Biochemist: The target is a ubiquitin Mut7-C domain-containing protein from Bacillota: MKVEVRVFSGLESYIPGTTFGQIIPVPITEGLTGRELLTKLNIPEDKVHTFLVNGIHKDFAVILNDGDRVSLFPAVAGG

The starting design is a 69-residue minibinder: NEEELENKRIVEDVREYIKSLKKILRASPSLKKSVVKQFKKIVKELNPFARRLLRNEIRSFKKEVKKHQ

In silico complex, binder last:
């Protein structure tokens, strides 16, 4: 099983070699959540504001399915 | 084609992000500087084709910024 991950606008720094909007195939196991996906990618949850699965805003607790398209956009920095 | 489909998916996802930035600005005007910085960053990273497809969303965001000047 795998999902297609895209990272945007600064989150690229957490995934070496990726560029804006590039598809990153990520192996997953049955029952893996969005939160667990972020842990697997070493992306801190508090650095992600917009979490989309197949173009739809989802909670990090969502269970991911084979072939899901996941897009991650950064938090707005606060002082 | 495959590239065109990929651009369309990126455009759709970026549209959702711009909408979310606009919601942050409305809810927390004190974050205006940070929100505008992030908006400019993502717009700069779009190719000209994607930027044209998002022109209404970009205009809508700029209009929202003006409300908080």
């Amino acid at each position: 099983m795998k999902v297609e991950v895209r990272v945007f606008s600064g989150l690229e720094s957490y995934i070496p070699g990726t560029t804006f909007g590039q598809i990153i195939p990520v192996p997953i196991t049955e029952g893996l959540t969005g939160r667990e996906l972020l842990t697997k990618l070493n992306i801190p949850e508090d650095k992600v504001h917009t979490f989309l699965v197949n173009g739809i805003h989802k909670d990090f607790a969502v269970i991911l399915n084979d072939g899901d398209r996941v897009s991650l956009f950064p938090a707005v920095a606060g002082g | 084609n495959e590239e065109e489909l990929e651009n369309k998916r990126i455009v759709e996802d970026v549209r959702e992000y711009i909408k979310s930035l606009k919601k942050i600005l409305r809810a927390s005007p004190s974050l205006k500087k940070s929100v505008v910085k992030q908006f400019k960053k993502i717009v700069k990273e779009l190719n000209p084709f994607a930027r044209r497809l998002l022109r209404n969303e970009i205009r809508s965001f700029k209009k929202e910024v003006k409300k908080h000047q």

Where do they meet?

Structural biologist: The binder's first helix crosses target strands bearing Arg6, Phe8, Leu52, Arg69, Ser71 and Phe73. Its second reaches target loops at Ser9, Phe20 and Val76. All structures and outcomes here come from a prediction model, with nothing measured in a lab.

Biochemist: The first step mutates the binder's glutamate 6 to aspartate, aspartate 13 to glutamate, isoleucine 24 to leucine and lysine 41 to glutamate. What happens?

Structural biologist: It ranks worse. The longer Glu13 still hydrogen-bonds to target Ser71 but loses the salt bridge to Arg69, while Asp6 leaves target Ile23. Either loss could contribute.

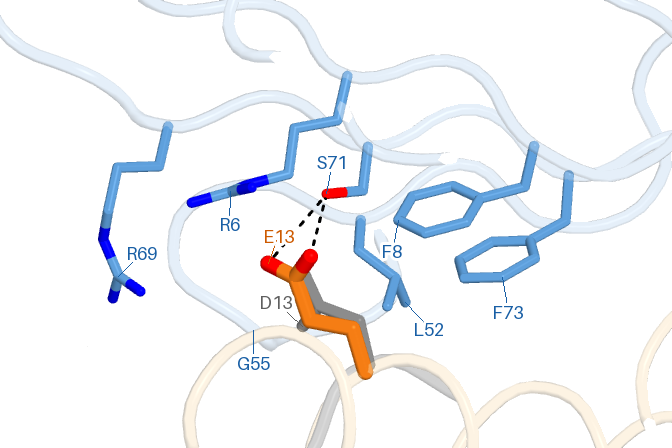
Aspartate 13 to glutamate near target Arg69 and Ser71, with the old side chain gray, the new orange and target residues blue. In every panel, a dashed line is a polar contact in that particular model; a bond that most other predictions lack is treated as absent in the text.

Biochemist: What about arginine 9 to glutamate, isoleucine 10 to methionine, aspartate 13 to leucine and isoleucine 42 to valine?

Structural biologist: Predicted binding is far worse. Glu9 pairs with target Arg6 and Arg69, but leucine cannot make Asp13's polar bonds, and the smaller Val42 largely loses target Phe20 and Phe73.

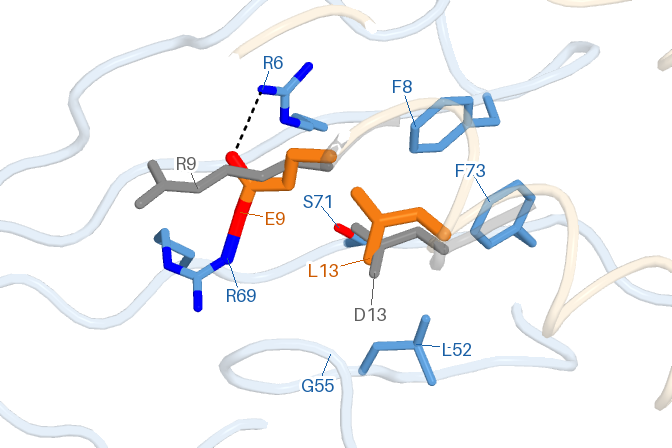
Aspartate 13 to leucine and arginine 9 to glutamate, with target Arg6, Arg69 and Ser71.

Biochemist: And aspartate 13 to valine, tyrosine 17 to phenylalanine, isoleucine 24 to threonine and lysine 41 to serine?

Structural biologist: That ranks far worse. The binder cannot be placed reliably, so new contacts are unknown. It lacks the groups that bonded to target Arg69, Ser71 and the Pro74 backbone, a plausible cause.

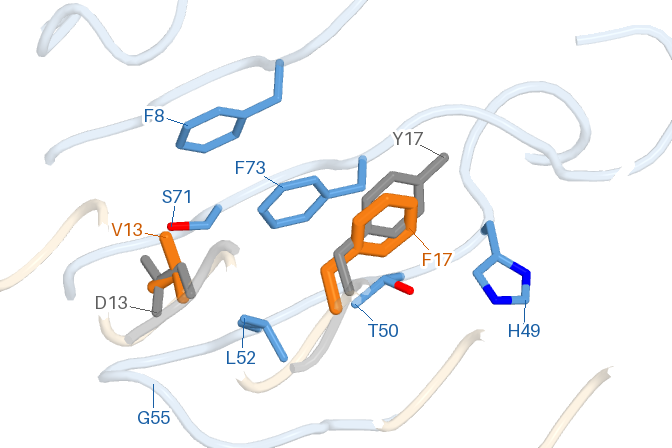
Aspartate 13 to valine and tyrosine 17 to phenylalanine, near target Ser71 and Phe73.

Biochemist: Glutamate 16 to glutamine, serine 34 to lysine, isoleucine 42 to leucine and glutamate 45 to aspartate?

Structural biologist: Expected affinity is about the same. Lys34 reaches target Ala77, while Leu42 loses target Phe73 and Asp45 lacks the hydrogen bond to target Ser9.

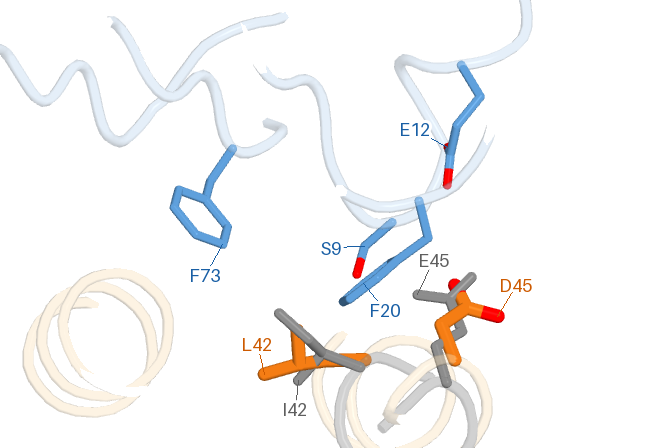
Glutamate 45 to aspartate and isoleucine 42 to leucine, with target Ser9, Phe20 and Phe73.

Biochemist: What does serine 34 to histidine do alone?

Structural biologist: The ranking hardly moves. This second-helix residue now rests against target Val76, which serine only grazed, apparently to little benefit.

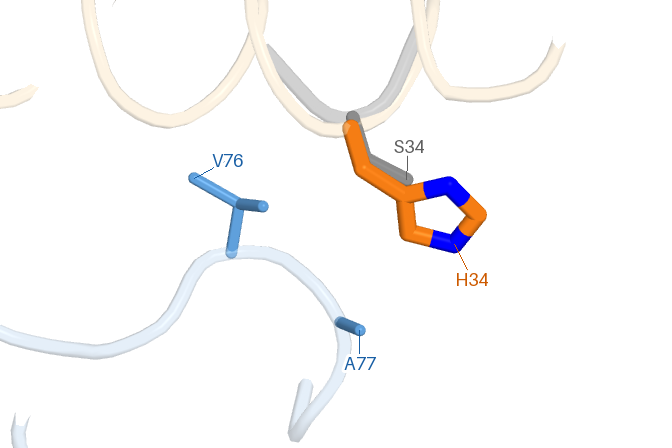
Serine 34 to histidine beside target Val76 and Ala77.

Biochemist: How about glutamate 16 to glutamine, serine 20 to alanine, valine 35 to threonine and glutamate 45 to glycine?

Structural biologist: The modelled interaction holds steady. Hydrogen bonds to target Thr50 and Ser9 disappear, perhaps offset by one from Gln16 to the target's Gly55 backbone and new packing elsewhere.

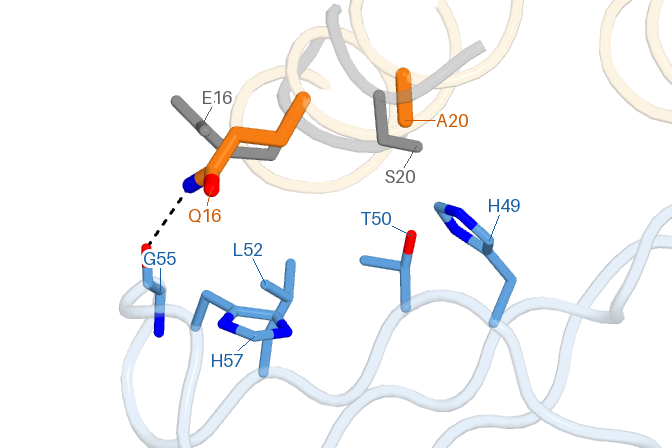
Glutamate 16 to glutamine and serine 20 to alanine, near target Thr50 and Gly55.

Biochemist: And glutamate 45 to aspartate by itself?

Structural biologist: It ranks about the same. The shorter acid keeps the hydrogen bond to target Ser9 and remains near the like charge of target Glu12.

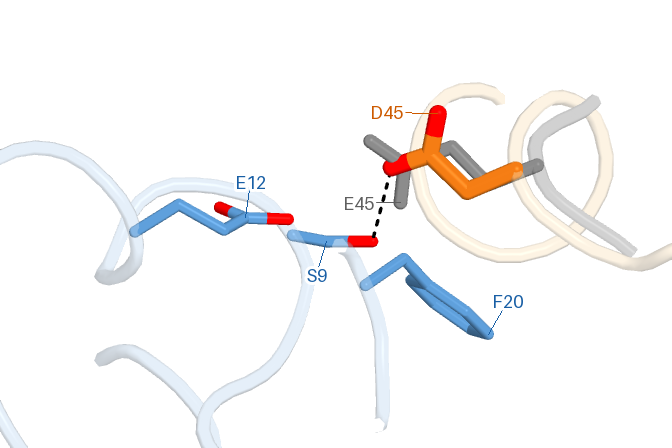
Glutamate 45 to aspartate with target Ser9, Glu12 and Phe20.

Biochemist: Glutamate 16 to arginine, tyrosine 17 to glutamine, leucine 21 to histidine and glutamine 38 to isoleucine?

Structural biologist: These are predicted to destabilize the complex greatly. No dependable arrangement emerges. Removing Tyr17's ring from target Phe73 and Pro74 may matter, but no mutation is isolated.

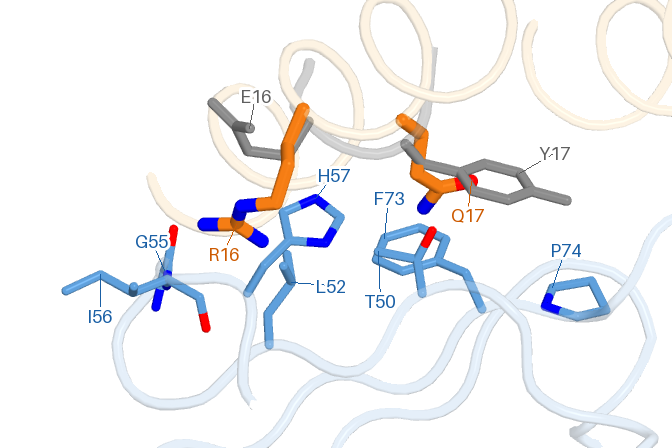
Tyrosine 17 to glutamine and glutamate 16 to arginine, overlaid on the earlier design's pose near target Leu52, Phe73 and Pro74.

Biochemist: What of isoleucine 10 to leucine, serine 34 to aspartate, lysine 41 to arginine and leucine 46 to lysine?

Structural biologist: The modelled interaction gets weaker. Leu10 gains target Phe8, but Lys46, in a binder loop, gives up target Phe20, and binder Ile42 loses both that ring and target Phe73. Lost hydrophobic packing probably outweighs the gains.

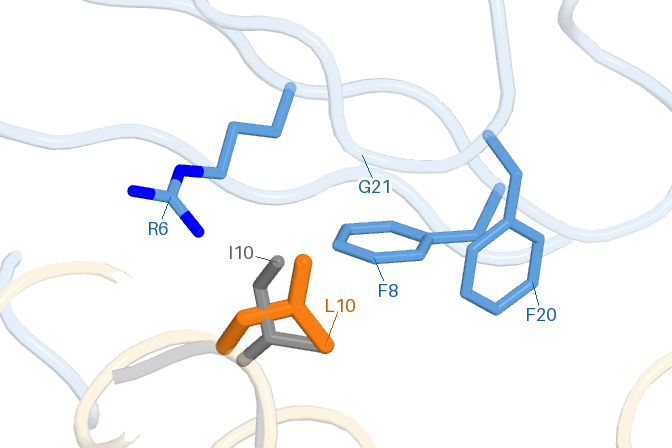
Isoleucine 10 to leucine near target Phe8 and Gly21.

Biochemist: Leucine 21 to phenylalanine, valine 35 to isoleucine, lysine 41 to threonine and isoleucine 42 to leucine?

Structural biologist: This step is expected to reduce affinity. Phe21 settles against target Val76, but Thr41 loses target Ser9 and Leu42 loses target Phe73. The starting sequence remains the best design so far.

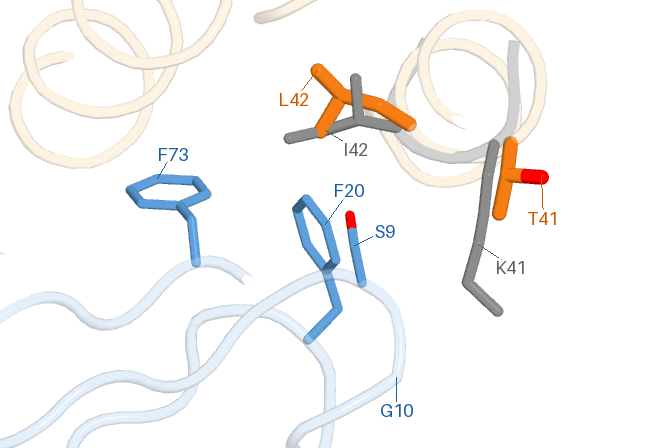
Isoleucine 42 to leucine and lysine 41 to threonine, with target Ser9, Phe20 and Phe73.

Biochemist: What about arginine 9 to glutamate alone?

Structural biologist: It is predicted to bind better and becomes the best design so far. Arg9, on the first helix, sat near target Arg69, positive against positive. Glu9 instead forms a salt bridge with target Arg6, replacing binder Glu6 there, and binder Glu12 pairs with target Arg69. Better charge matching likely explains the gain, which the accompanying mutations apparently masked in the second step.

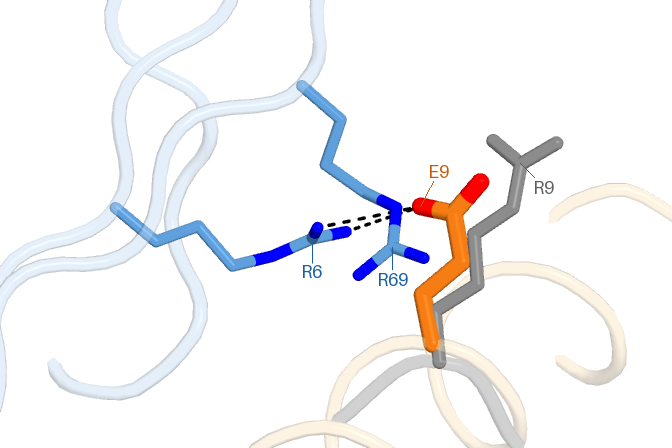
Arginine 9 to glutamate beside target Arg6 and Arg69.

Biochemist: From there, serine 20 to alanine, isoleucine 42 to leucine, glutamate 45 to glycine and lysine 63 to arginine?

Structural biologist: The modelled interaction gets stronger, and all four carry forward. Gly45 removes an acid near target Glu12, possibly easing repulsion, although hydrogen bonds to target Ser9 and Thr50 are lost. Leu42 holds target Phe20 and Phe73, binder Val14 takes over contact with target Phe8, and binder Gln38 gains target Pro74. Arg63, on the third helix, makes no lasting contact. No single mutation earns the credit, and the first three each appeared earlier in combinations that brought no gain.

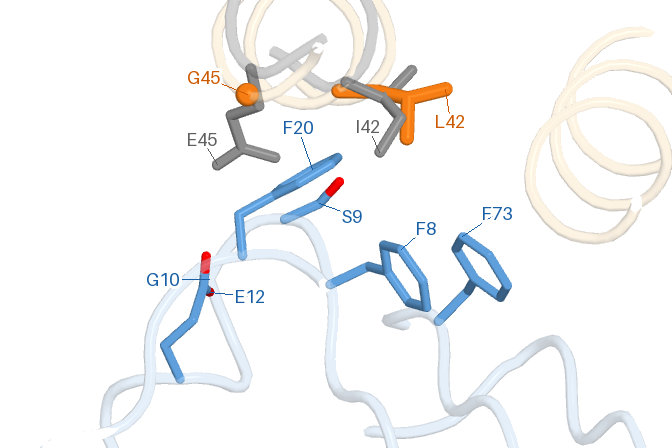
Isoleucine 42 to leucine and glutamate 45 to glycine, near target Glu12, Phe20 and Phe73.

Biochemist: Arginine 15 to alanine?

Structural biologist: Predicted binding is essentially unchanged. Neither side chain consistently reaches the target from this first-helix position.

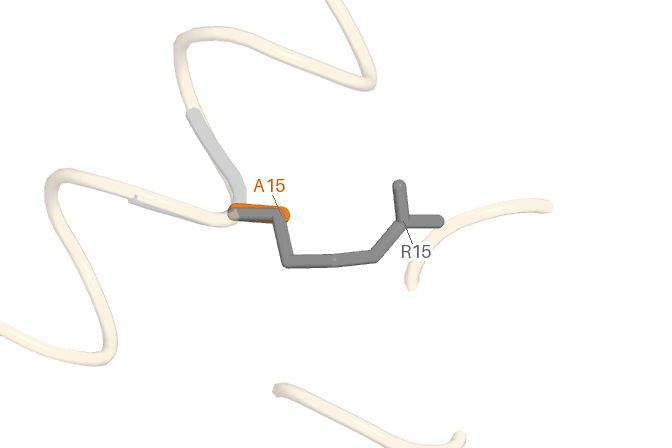
Arginine 15 to alanine, with no target residue close enough to draw.

Biochemist: And glutamate 6 to aspartate on its own?

Structural biologist: It ranks level with the best design so far. Packing against target Ile23 gives way to a salt bridge with target Arg6, seemingly an even trade.

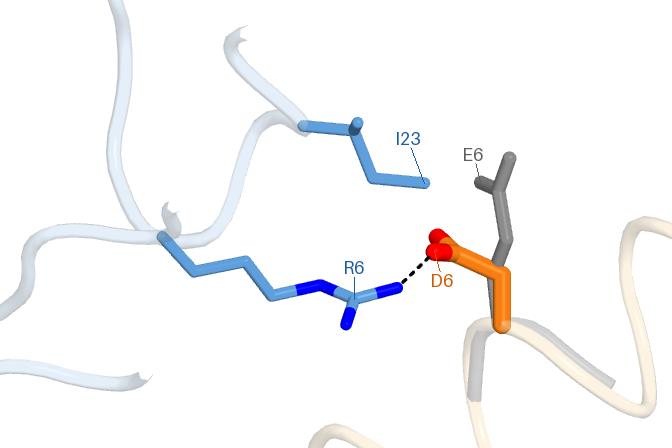
Glutamate 6 to aspartate with target Arg6 and Ile23.

Biochemist: What does leucine 42 to aspartate do?

Structural biologist: It is expected to reduce affinity sharply. Asp42 hydrogen-bonds to target Ser9 but abandons Phe20 and Phe73, and binder Gln38 loses target Pro74. A small charged group, costly to strip of water, is probably a poor partner for those rings.

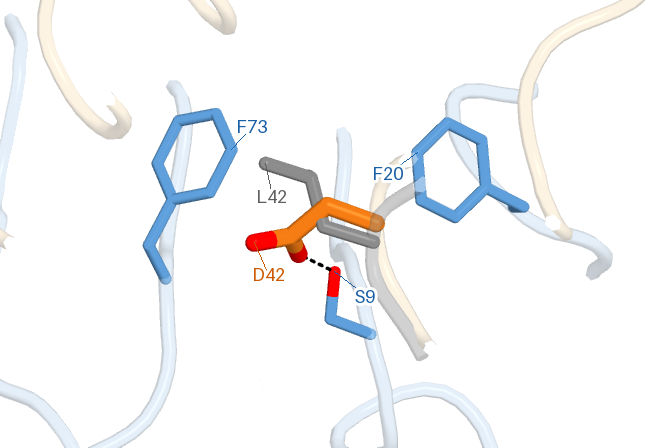
Leucine 42 to aspartate near target Ser9, Phe20 and Phe73.

Biochemist: How does serine 34 to histidine fare in this background?

Structural biologist: Again, predicted stability barely changes. Histidine lies more fully against target Val76 and Ala77, but that contact seems to add little.

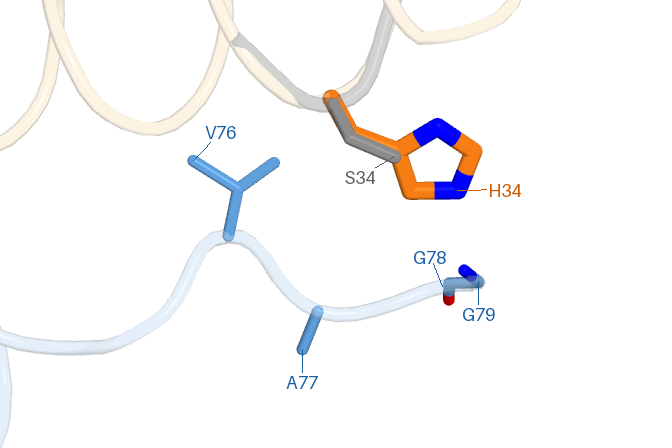
Serine 34 to histidine alongside target Val76 through Gly79.

Biochemist: Isoleucine 10 to aspartate, leucine 31 to methionine, serine 34 to phenylalanine and lysine 41 to histidine?

Structural biologist: The modelled interaction gets far weaker. Asp10 pairs with target Arg6, binder Glu9 switches to target Arg69, and binder Glu12 loses its bridge there. Met31 and Phe34 meet target Ala77, while His41 keeps target Ser9. Replacing a hydrophobic residue with another acid may upset the charge network, though the contacts do not clearly explain so large a drop.

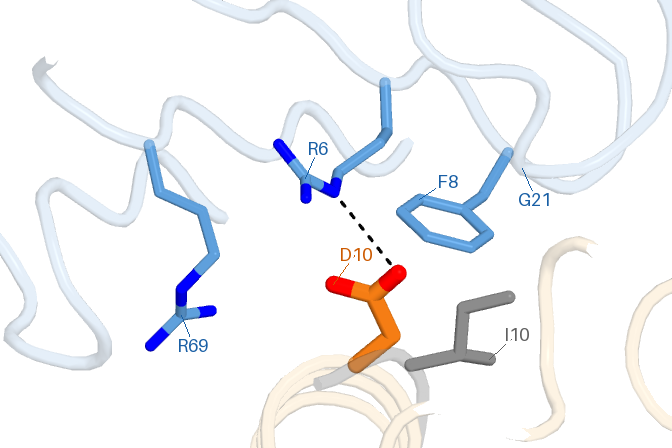
Isoleucine 10 to aspartate near target Arg6, Phe8 and Arg69.

Biochemist: Serine 28 to arginine?

Structural biologist: The ranking stays about the same. This binder loop position has no persistent target contact with either residue.

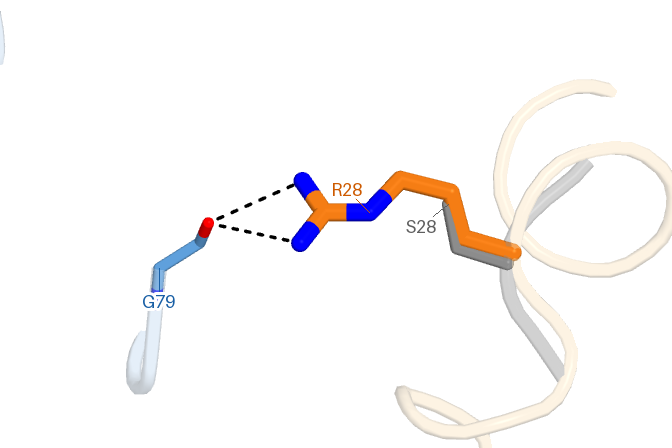
Serine 28 to arginine with target Gly79.

Biochemist: Which design is best overall?

Structural biologist: The one combining arginine 9 to glutamate, serine 20 to alanine, isoleucine 42 to leucine, glutamate 45 to glycine and lysine 63 to arginine. It ranks far better than the start, with a confidently predicted interface.

Its sequence is: NEEELENKEIVEDVREYIKALKKILRASPSLKKSVVKQFKKLVKGLNPFARRLLRNEIRSFKREVKKHQ

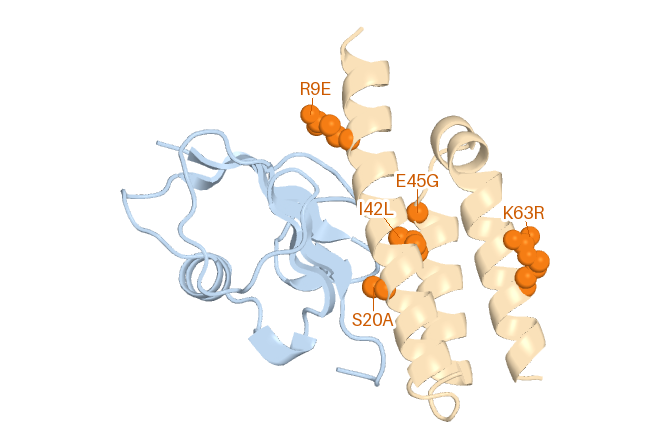
The whole final complex, with the target pale blue, the binder pale orange and side chains that differ from the start as orange spheres.

Biochemist: So what does this target want from a binder?

Structural biologist: The predictions favor acids at binder positions 9, 12 and 13, facing target Arg6 and Arg69, with Glu9 the best supported. They also favor hydrophobic residues over target Phe8, Phe20 and Phe73: the binder's Val14, Leu46 and especially Leu42. Binder Asp13, which also bonds to target Ser71, and Tyr17, which offers a ring to target Phe73 and a hydrogen bond to the Pro74 backbone, look worth keeping. So do binder Ile10 and Lys41, though all four were changed only in combinations.

Binder positions 6, 15, 28 and 34 tolerate the single mutations tried. The predictions argue against a positive charge at position 9, an acid at 42 and, less certainly, charged residues at 10 or 46.